The target is the sensory rhodopsin transducer from Thermotogales. The site is a patch of beta strands and neighboring loops, rich in charged side chains with a few hydrophobic ones among them.

Target sequence: MNGARKWFFPDGYIPNGKRGYLVSHESLCIMNTGDETAKIRITFLFEDSKPVVHEVEISPMKSLHLRLDKLGIPKCKPYSIMAESNVPVVMQLSRLDVGKNHYTLMTTIGYWEE

The binder is an antibody Fv, and its starting sequence is: VH: QVQLQESGPGLVKPSETLSLTCTVSGFSVTSYFLHWVRQAPGKGLEWLGVIYSLGTTDYNTPFTSRLTISVDTSKNQFSLKLSSVTAADTAVYYCAREKESSLLHWGQGTLVTVSS VL: EIVLTQSPDFQSVTPKEKVTITCRASQSVSNSLHWYQQKPDQSPKLLIKHASTLLSGIPSRFSGSGSGTDFTLTINSLEAEDAATYYCQQSKSFKLTFGQGTKLEIK

This is the structural model for those sequences.
């Protein structure tokens, strides 16, 4: 079995800048290498408001690149992500932060537990 | 060797709180989605709710105001509390472990009768 | 809420006959539908997962089919030990639901 059922990303943030055709965003990237559908519950934790939950599925041997900026998550507010899957998966977070005087791409694999 | 076993009082008075514990072995309560399901005498299966691996919950809509599912990691147990019970809550209560989207492992069930 | 409706509610059957039980979902559940057998005074037992995958140790006379909203459990050549109540259950939603059950009795 590849991956884990529990995933954590402490530093989430959706910037709102633009640079030409590039729009700042954040993506949660999820890979299912198993033979069962992954059912994933994604909880966003905020400093000063109640958690928000989103649910997604990933078919066997498929990839999901979830644009967090398209889920109604507040822009320009820090958050953390904890995610729970019924089967092991692999998760990565990526952020594009662009503006007049900057152009930054970062990515990180998640912290995981079995 | 996965095992689940329900325990708790078999008789509960109306308006009181029904409290059950599921003791598990062969796995950790923090590694899987864990469910409570009940069955009134002569009736079908009714899903009550789930506790997820990180401790958040979902409940069947009619029970959202009365039901609490919780986990005790030190005892490797998860529990059900159903408040303000009536005779309609008389049922066999099962705990179950979700494995790969289905309920593969079940406890033997425990009958709870709500009666004066 | 995803409602599962089974048919029939009850069926009296002769040994060696083929038995068909249907489950209809109020909206698509893809292949996230599972079948359980429950004998009197016992816990439910998972027979078939994901519409058609037979669990290890379940006799090959059991089979499942369907996708989306219409699903079928088939018992090919019924045996006396198959007298039980059968339930479908969907897992497309994180909030699970069961069908109302189909009771099979031996004539």
């Amino acid at each position: 079995m590849n991956g884990a059922r529990k995933w954590f990303f402490p530093d989430g943030y959706i910037p709102n800048g633009k640079r030409g055709y590039l729009v700042s965003h954040e993506s949660l990237c999820i890979m299912n290498t198993g033979d069962e559908t992954a059912k994933i519950r994604i909880t966003f934790l905020f400093e000063d408001s109640k958690p928000v939950v989103h649910e997604v599925e990933i078919s066997p041997m498929k990839s999901l690149h979830l644009r967090l900026d398209k889920l109604g998550i507040p822009k320009c507010k820090p958050y953390s992500i904890m995610a729970e899957s019924n089967v092991p998966v692999v998760m990565q977070l990526s952020r594009l932060d662009v503006g007049k005087n900057h152009y930054t791409l970062m990515t990180t694999i998640g912290y995981w537990e079995e | 060797q996965v095992q689940l076993q329900e325990s708790g009082p078999g008789l509960v008075k109306p308006s009181e709180t029904l409290s059950l514990t599921c003791t598990v072995s062969g796995f950790s309560v923090t590694s899987y989605f864990l469910h409570w399901v009940r069955q009134a005498p002569g009736k079908g299966l009714e899903w009550l709710g789930v506790i997820y691996s990180l401790g958040t919950t979902d409940y069947n809509t009619p029970f959202t105001s009365r039901l609490t599912i919780s986990v005790d990691t030190s005892k490797n147990q998860f529990s059900l509390k159903l408040s303000s019970v009536t005779a309609a809550d008389t049922a066999v209560y099962y705990c179950a472990r979700e494995k790969e989207s289905s309920l593969l492992h079940w406890g033997q069930g425990t009958l709870v009768t709500v009666s004066s | 809420e995803i409602v599962l409706t089974q048919s029939p509610d009850f069926q009296s059957v002769t040994p060696k006959e083929k038995v068909t039980i249907t489950c209809r979902a109020s909206q698509s559940v893809s292949n996230s539908l599972h079948w359980y057998q429950q004998k009197p005074d016992q816990s439910p037992k998972l027979l078939i997962k994901h519409a058609s995958t037979l669990l290890s140790g379940i006799p090959s006379r059991f089979s499942g089919s369907g996708s989306g909203t219409d699903f079928t459990l088939t018992i090919n050549s019924l045996e006396a030990e198959d007298a039980a109540t059968y339930y479908c259950q969907q897992s497309k939603s994180f909030k699970l639901t069961f069908g109302q059950g189909t009771k099979l009795e031996i004539k």

Every structure and binding outcome here is computed from modelled interfaces, not measured. Binder residues are marked HC (heavy chain) or LC (light chain), and unmarked residues belong to the target. Numbering is sequential along each chain. Each round mutates the working design, the best so far, and is compared with it.

What's the likely effect of HC T30R + LC S91D? Likely a loss in binding. HC Thr30 and LC Ser91 make backbone hydrogen bonds to the target's Lys6 and Lys39, respectively. Arginine could be unwelcome beside the positive Lys6, but the variant has no reliable modelled pose to confirm that.

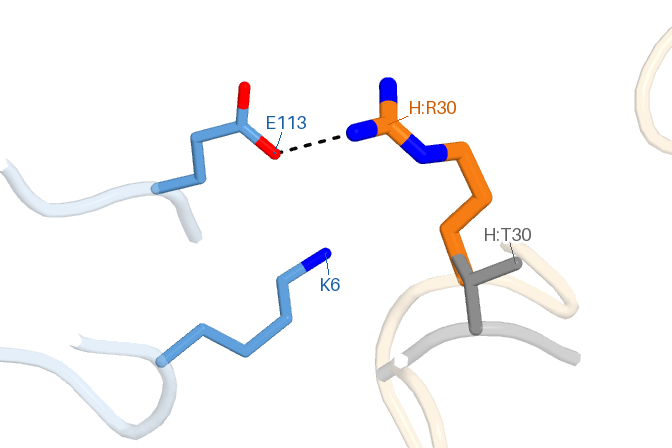
HC T30R near the target's Lys6 and Glu113, with the old side chain gray, the new one orange and target residues blue. Here and below, any dashes link polar atoms that lie close in one sampled model; the discussion ignores those that don't recur across predictions.

Does HC F33H + HC Y52Q + HC S101W weaken or strengthen the grip? It weakens the predicted grip. HC Phe33 lies against Glu84, Ser85 and Asn86, HC Tyr52 rests on Arg41, and HC Ser101 hydrogen bonds to Asn86. Trading aromatic packing for polar groups while adding bulk nearby may spoil the fit, though the new contacts are uncertain.

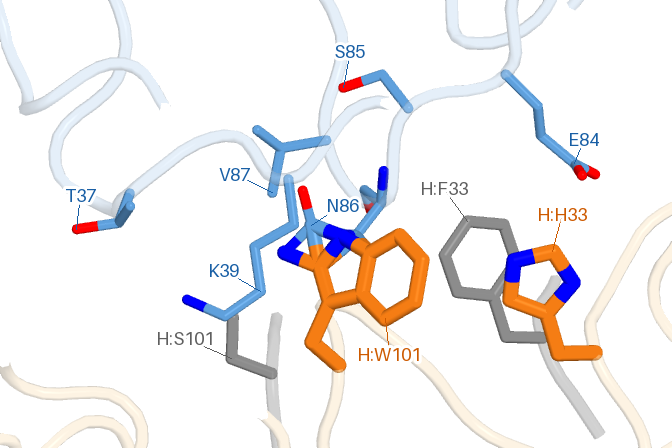
HC S101W and HC F33H near Thr37, Lys39, Glu84 and Asn86.

Is binding lost with HC L54S + HC T56W + LC F94W? Yes, predicted binding declines. HC Leu54 nestles among Lys6, Phe8, Met82 and Glu84, HC Thr56 hydrogen bonds to Arg41 and Glu84, and LC Phe94 covers Lys39, Ile40 and Glu55. The mutations shrink the leucine and enlarge the others, and without a dependable pose the cause stays open.

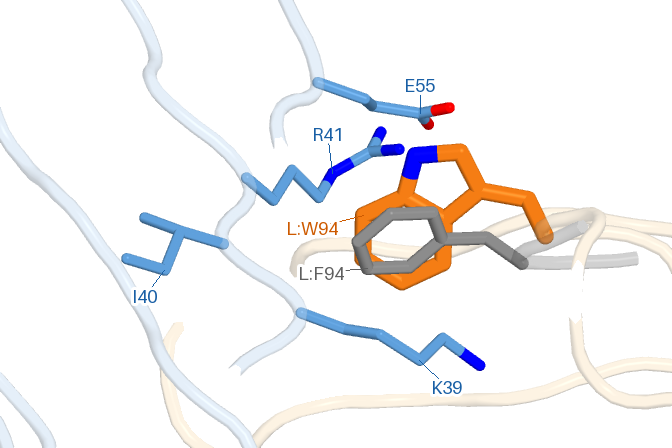
LC F94W, laid onto the earlier design's pose, beside Lys39, Ile40, Arg41 and Glu55.

What's the predicted effect of HC S53P + HC L54S + HC L103I? Negative. HC Ser53 only grazes the target, and HC Leu103 makes no lasting contact. Losing the hydrophobic packing of HC Leu54 is a plausible cost, as is proline's constraint on CDR-H2, but the variant cannot be placed with confidence.

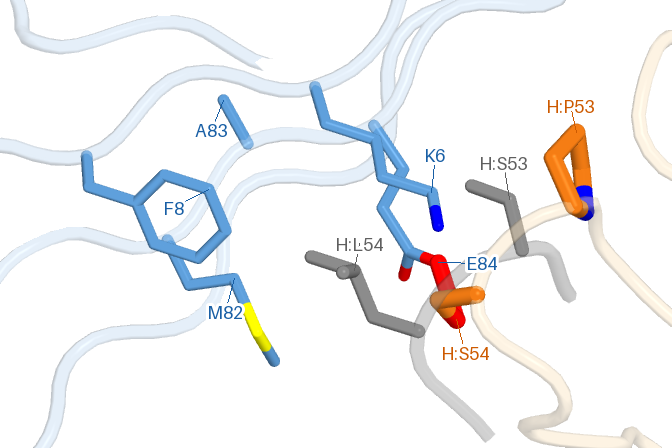
HC L54S and HC S53P near Lys6, Phe8, Met82 and Glu84.

What is HC S53H + HC G55Y likely to do? Likely reduce binding. Both original residues are small and sit lightly against Glu84. Rings may crowd this part of CDR-H2, or the loop may need glycine's flexibility; the pose is too uncertain to say.

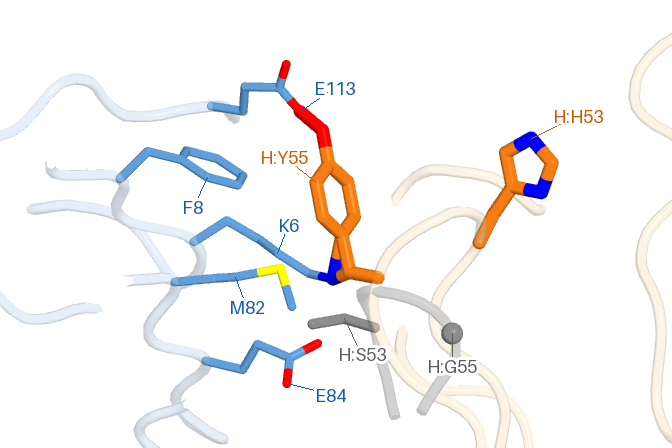
HC G55Y and HC S53H beside Lys6, Phe8, Met82 and Glu84.

Does HC Y52F loosen or tighten the hold? It tightens the modelled hold. Without its hydroxyl, the ring keeps its place on Arg41 and also meets Glu84, while HC Thr57 gains a backbone hydrogen bond to Arg41. A plain ring seems to settle better against these long side chains. HC Phe52 joins the working design.

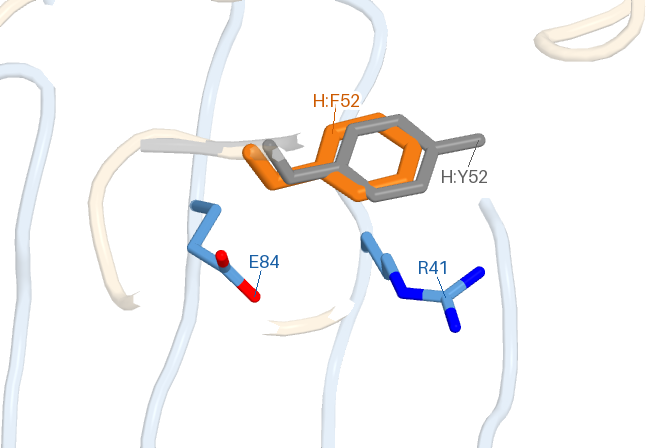
HC Y52F with Arg41 and Glu84.

Does HC T56S + HC E100G cost binding? No, a gain is predicted. In CDR-H3, HC Glu100 presses against Glu36, acid against acid, and glycine removes that likely repulsion. HC Ser56 keeps the hydrogen bond to Arg41 but drops the one to Glu84. Elsewhere, HC Ser31 bonds to the backbone of Glu114, while the previous round's new contacts disappear. Charge relief may outweigh those losses, though the mutations are not tested separately. Both carry forward.

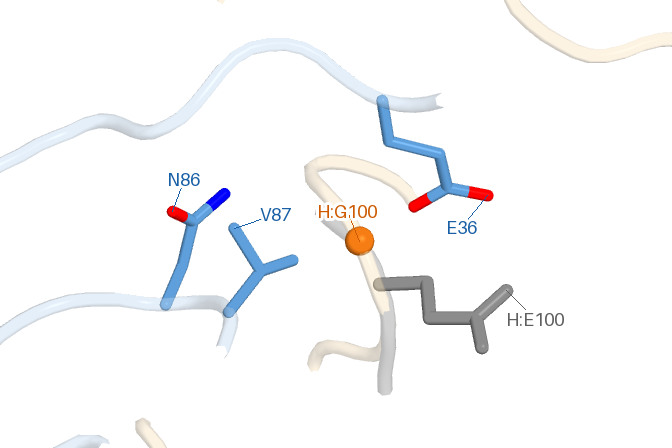
HC E100G beside Glu36, Asn86 and Val87.

Briefly, what's the expected effect of HC L54R + HC S101N? Strongly negative. Arginine brings a positive charge to the spot where HC Leu54 touches Phe8, Met82 and the already positive Lys6, which looks like a poor match. Asparagine also replaces the small hydroxyl side chain of HC Ser101, and no trustworthy pose emerges to separate the effects.

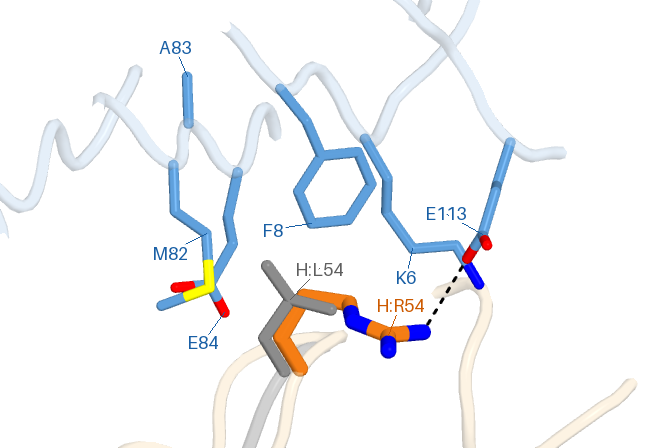
HC L54R among Lys6, Phe8, Met82 and Glu84.

What's the likely effect of HC S31R + HC L54S? Likely a large loss in binding. HC Ser31, in CDR-H1, has a backbone hydrogen bond to Arg5 as well as its bond to Glu114. Arginine may not fit that arrangement, and serine offers little of HC Leu54's hydrophobic surface. The resulting contacts are unresolved.

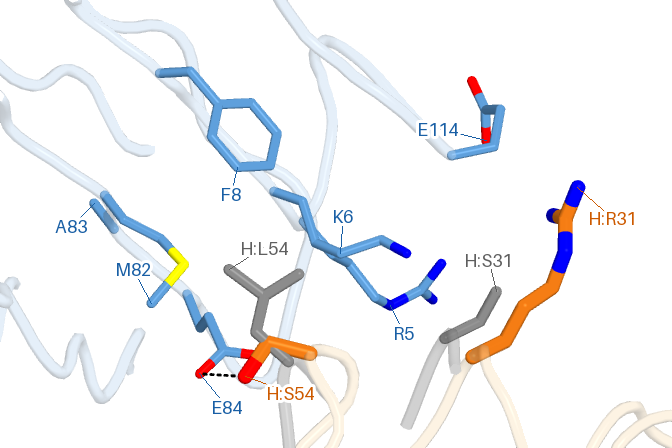
HC L54S and HC S31R near Arg5, Phe8, Met82 and Glu114.

Does HC S53P + HC G100E + LC S91D weaken or strengthen the grip? It is predicted to weaken it. HC Pro53 adds packing against Glu84, and LC Asp91 adds a salt bridge to Lys39. However, HC Glu100 again faces Glu36, and LC Ser93 loses a backbone hydrogen bond to Lys39. The restored repulsion plausibly helps cancel the gains.

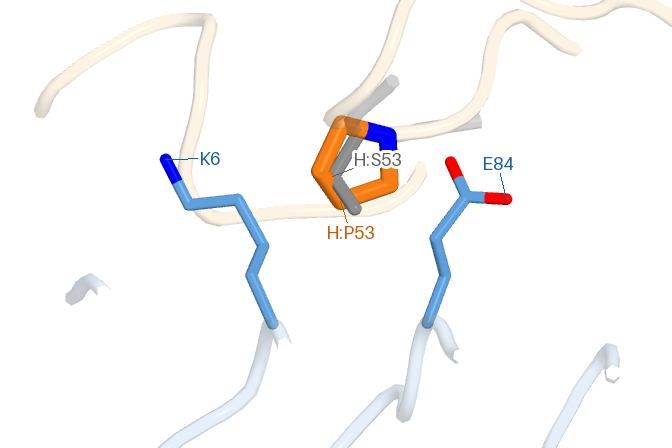
HC S53P with Lys6 and Glu84.

Is binding lost with LC S91D + LC K92Y? Yes, computed binding declines. LC Asp91 again pairs with Lys39, but its CDR-L3 neighbor LC Lys92 gives up a salt bridge to Glu57, which tyrosine merely brushes. The bond from HC Ser31 to Glu114 also goes. The new charge pair apparently fails to cover these losses.

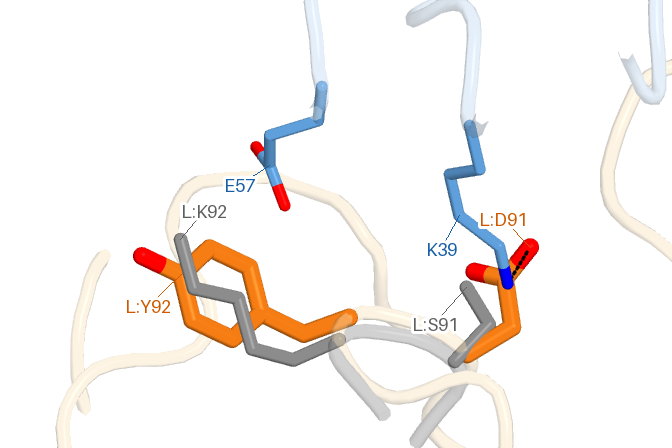
LC K92Y and LC S91D beside Lys39 and Glu57.

What's the modelled effect of HC S53L + HC S56T + LC S91D? Positive. Where HC Ser53 rests only on Lys6, leucine spreads across Arg5, Lys6 and Glu84 and makes a backbone hydrogen bond to Glu84. Charged side chains have nonpolar stems, which probably suit it. HC Thr56 regains its bond to Glu84, HC Thr57 reconnects with Arg41, and LC Asp91 pairs with Lys39, although HC Ser31 lets go of Glu114. The mutations share the credit and all enter the working design.

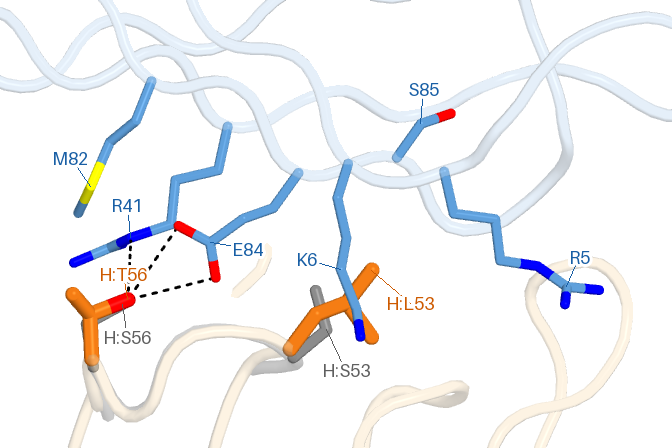
HC S53L and HC S56T near Arg5, Lys6, Arg41 and Glu84.

What is HC E98L + LC D91W likely to do? Likely improve binding. HC Glu98 pairs with Lys39 in the starting design but by now only skims Asn86, as does the leucine replacing it. LC Trp91 trades aspartate's salt bridge and backbone bond for packing against Lys39 and Asn86. HC Ser101 gains hydrogen bonds to Glu36 and LC Lys92 a backbone bond to Lys39, while LC Phe94 leaves Arg41. Covering Lys39 may be worth more than matching its charge, though neither mutation is isolated. Both are kept.

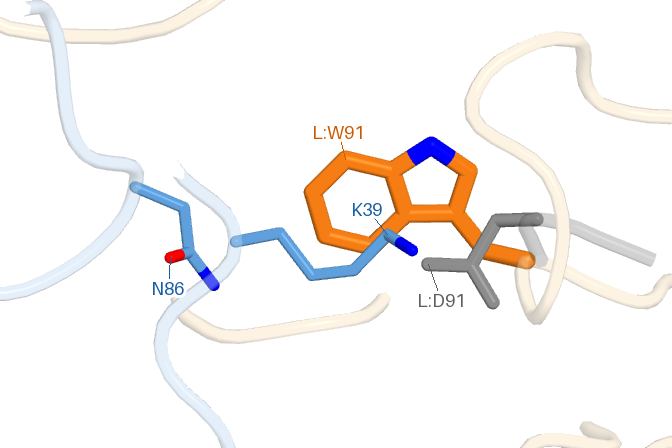
LC D91W with Lys39 and Asn86.

Does HC L53P + HC T56S + LC W91S loosen or tighten the hold? It loosens the predicted hold. Proline lacks leucine's reach to Arg5, HC Ser56 drops the bond to Glu84, and LC Ser91 offers a backbone bond to Lys39 in place of broad packing. Hydrogen bonds from HC Thr30 to Lys6 and HC Ser101 to Glu36 also go. Gains elsewhere, including a salt bridge from HC Asp58 to Arg41, seem insufficient to compensate.

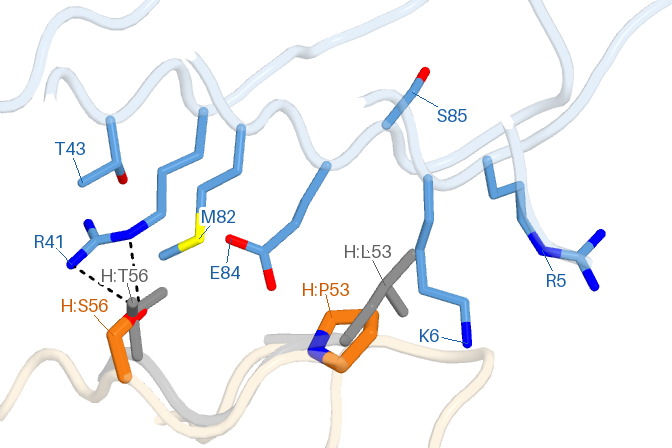
HC L53P and HC T56S near Arg5, Lys6, Arg41 and Glu84.

Does HC F33W + HC D58Y + HC L98I cost binding? Yes, predicted binding falls sharply. Locally, much looks attractive: HC Trp33 adds contact with Lys39 and a hydrogen bond to Glu84, and HC Tyr58 removes an acid near Glu55, while HC Ile98 loses just a faint touch on Asn86. Yet hydrogen bonds vanish from HC Thr30 to Lys6, HC Thr56 to Glu84 and HC Thr57 to Arg41. Larger rings may displace the loops, but the contacts do not fully explain so large a drop.

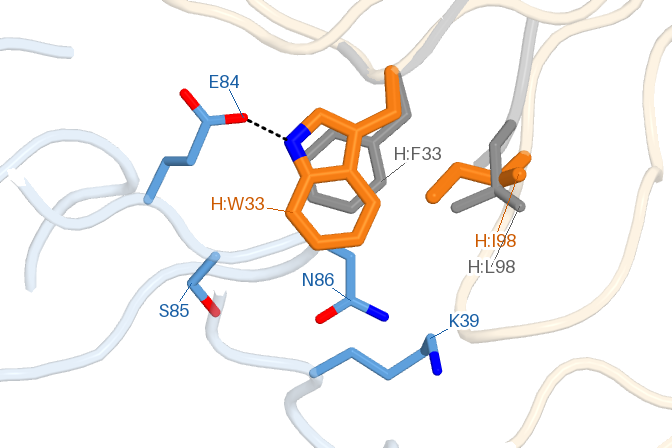
HC F33W and HC L98I near Lys39, Glu84, Ser85 and Asn86.

What's the expected effect of HC T30S + HC L53P + HC L54S? Negative. HC Ser30 keeps only the backbone bond to Lys6, and HC Pro53 touches Lys6 alone. HC Ser54 gains a hydrogen bond to Glu84, but its packing shrinks to Met82. Bonds from HC Thr56 to Glu84 and HC Ser101 to Glu36 are lost too. The new polar contact seems a poor substitute for the leucines' coverage.

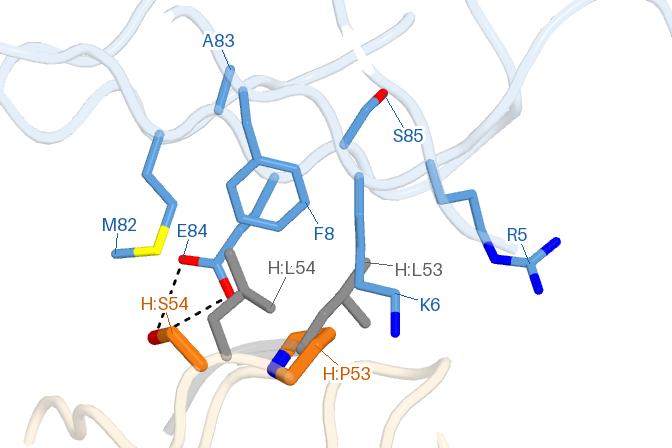
HC L54S and HC L53P beside Arg5, Lys6, Phe8, Met82 and Glu84.

What's the likely effect of HC L53R + LC K49N + LC W91D? Likely a large loss in binding. Arginine replaces the leucine beside the positive Arg5 and Lys6, the framework residue LC Lys49 loses the charge that pairs with Glu36, and the ring covering Lys39 and Asn86 is removed. Any of these could hurt, and the variant has no well-defined pose to tell them apart.

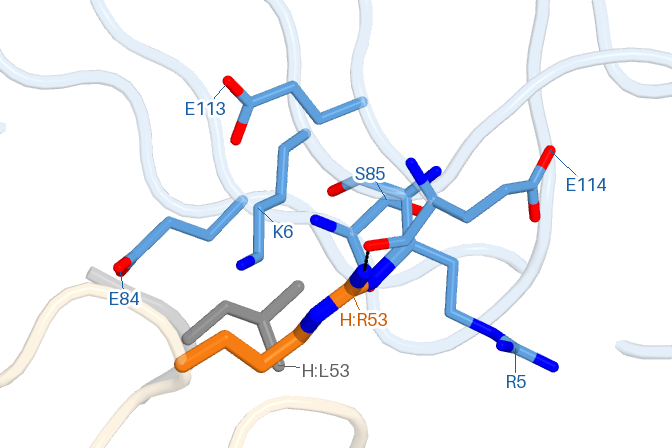
HC L53R near Arg5, Lys6, Glu84 and Glu114.

The best design overall comes from round 13 and differs from the start by HC Y52F + HC S53L + HC E98L + HC E100G + LC S91W. Its predicted binding is far better than the start's, and its interface is modelled with confidence.

Final sequence: VH: QVQLQESGPGLVKPSETLSLTCTVSGFSVTSYFLHWVRQAPGKGLEWLGVIFLLGTTDYNTPFTSRLTISVDTSKNQFSLKLSSVTAADTAVYYCARLKGSSLLHWGQGTLVTVSS VL: EIVLTQSPDFQSVTPKEKVTITCRASQSVSNSLHWYQQKPDQSPKLLIKHASTLLSGIPSRFSGSGSGTDFTLTINSLEAEDAATYYCQQWKSFKLTFGQGTKLEIK

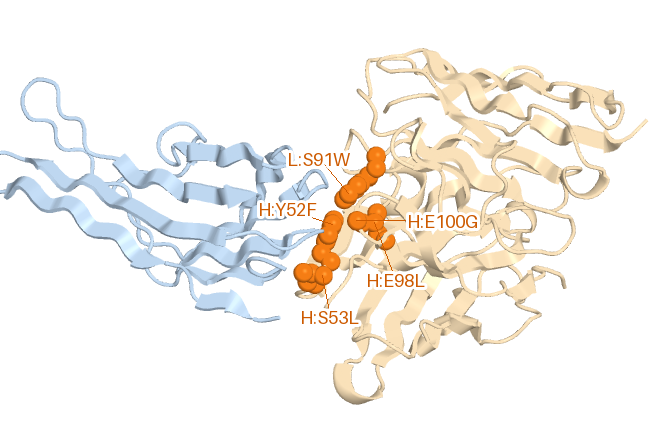
The whole final complex, with the target pale blue, the binder pale orange and side chains that differ from the start as orange spheres.

So what does this target want? Despite its charged surface, the predictions favor nonpolar packing. On the heavy chain, that means phenylalanine at HC 33 over Glu84 through Asn86, phenylalanine at HC 52 against Arg41 and Glu84, and leucines at HC 53 and HC 54 spanning Arg5, Lys6, Phe8 and Met82. On the light chain, it means LC Trp91 and LC Phe94 around Lys39. Polar support comes from HC Thr30 at Lys6, HC Thr56 at Arg41 and Glu84, and HC Ser101 at Glu36, with LC Lys49 and LC Lys92 pairing with Glu36 and Glu57.

The predictions disfavor an acid at HC 100, where glycine avoids conflict with Glu36. They also go against variants with proline or arginine at HC 53, serine or arginine at HC 54, or either of those light-chain lysines removed. Most of these preferences are inferred from combined mutations, but together they favor covering the target's long side chains and keeping like charges apart, without giving up broad packing for an extra polar bond.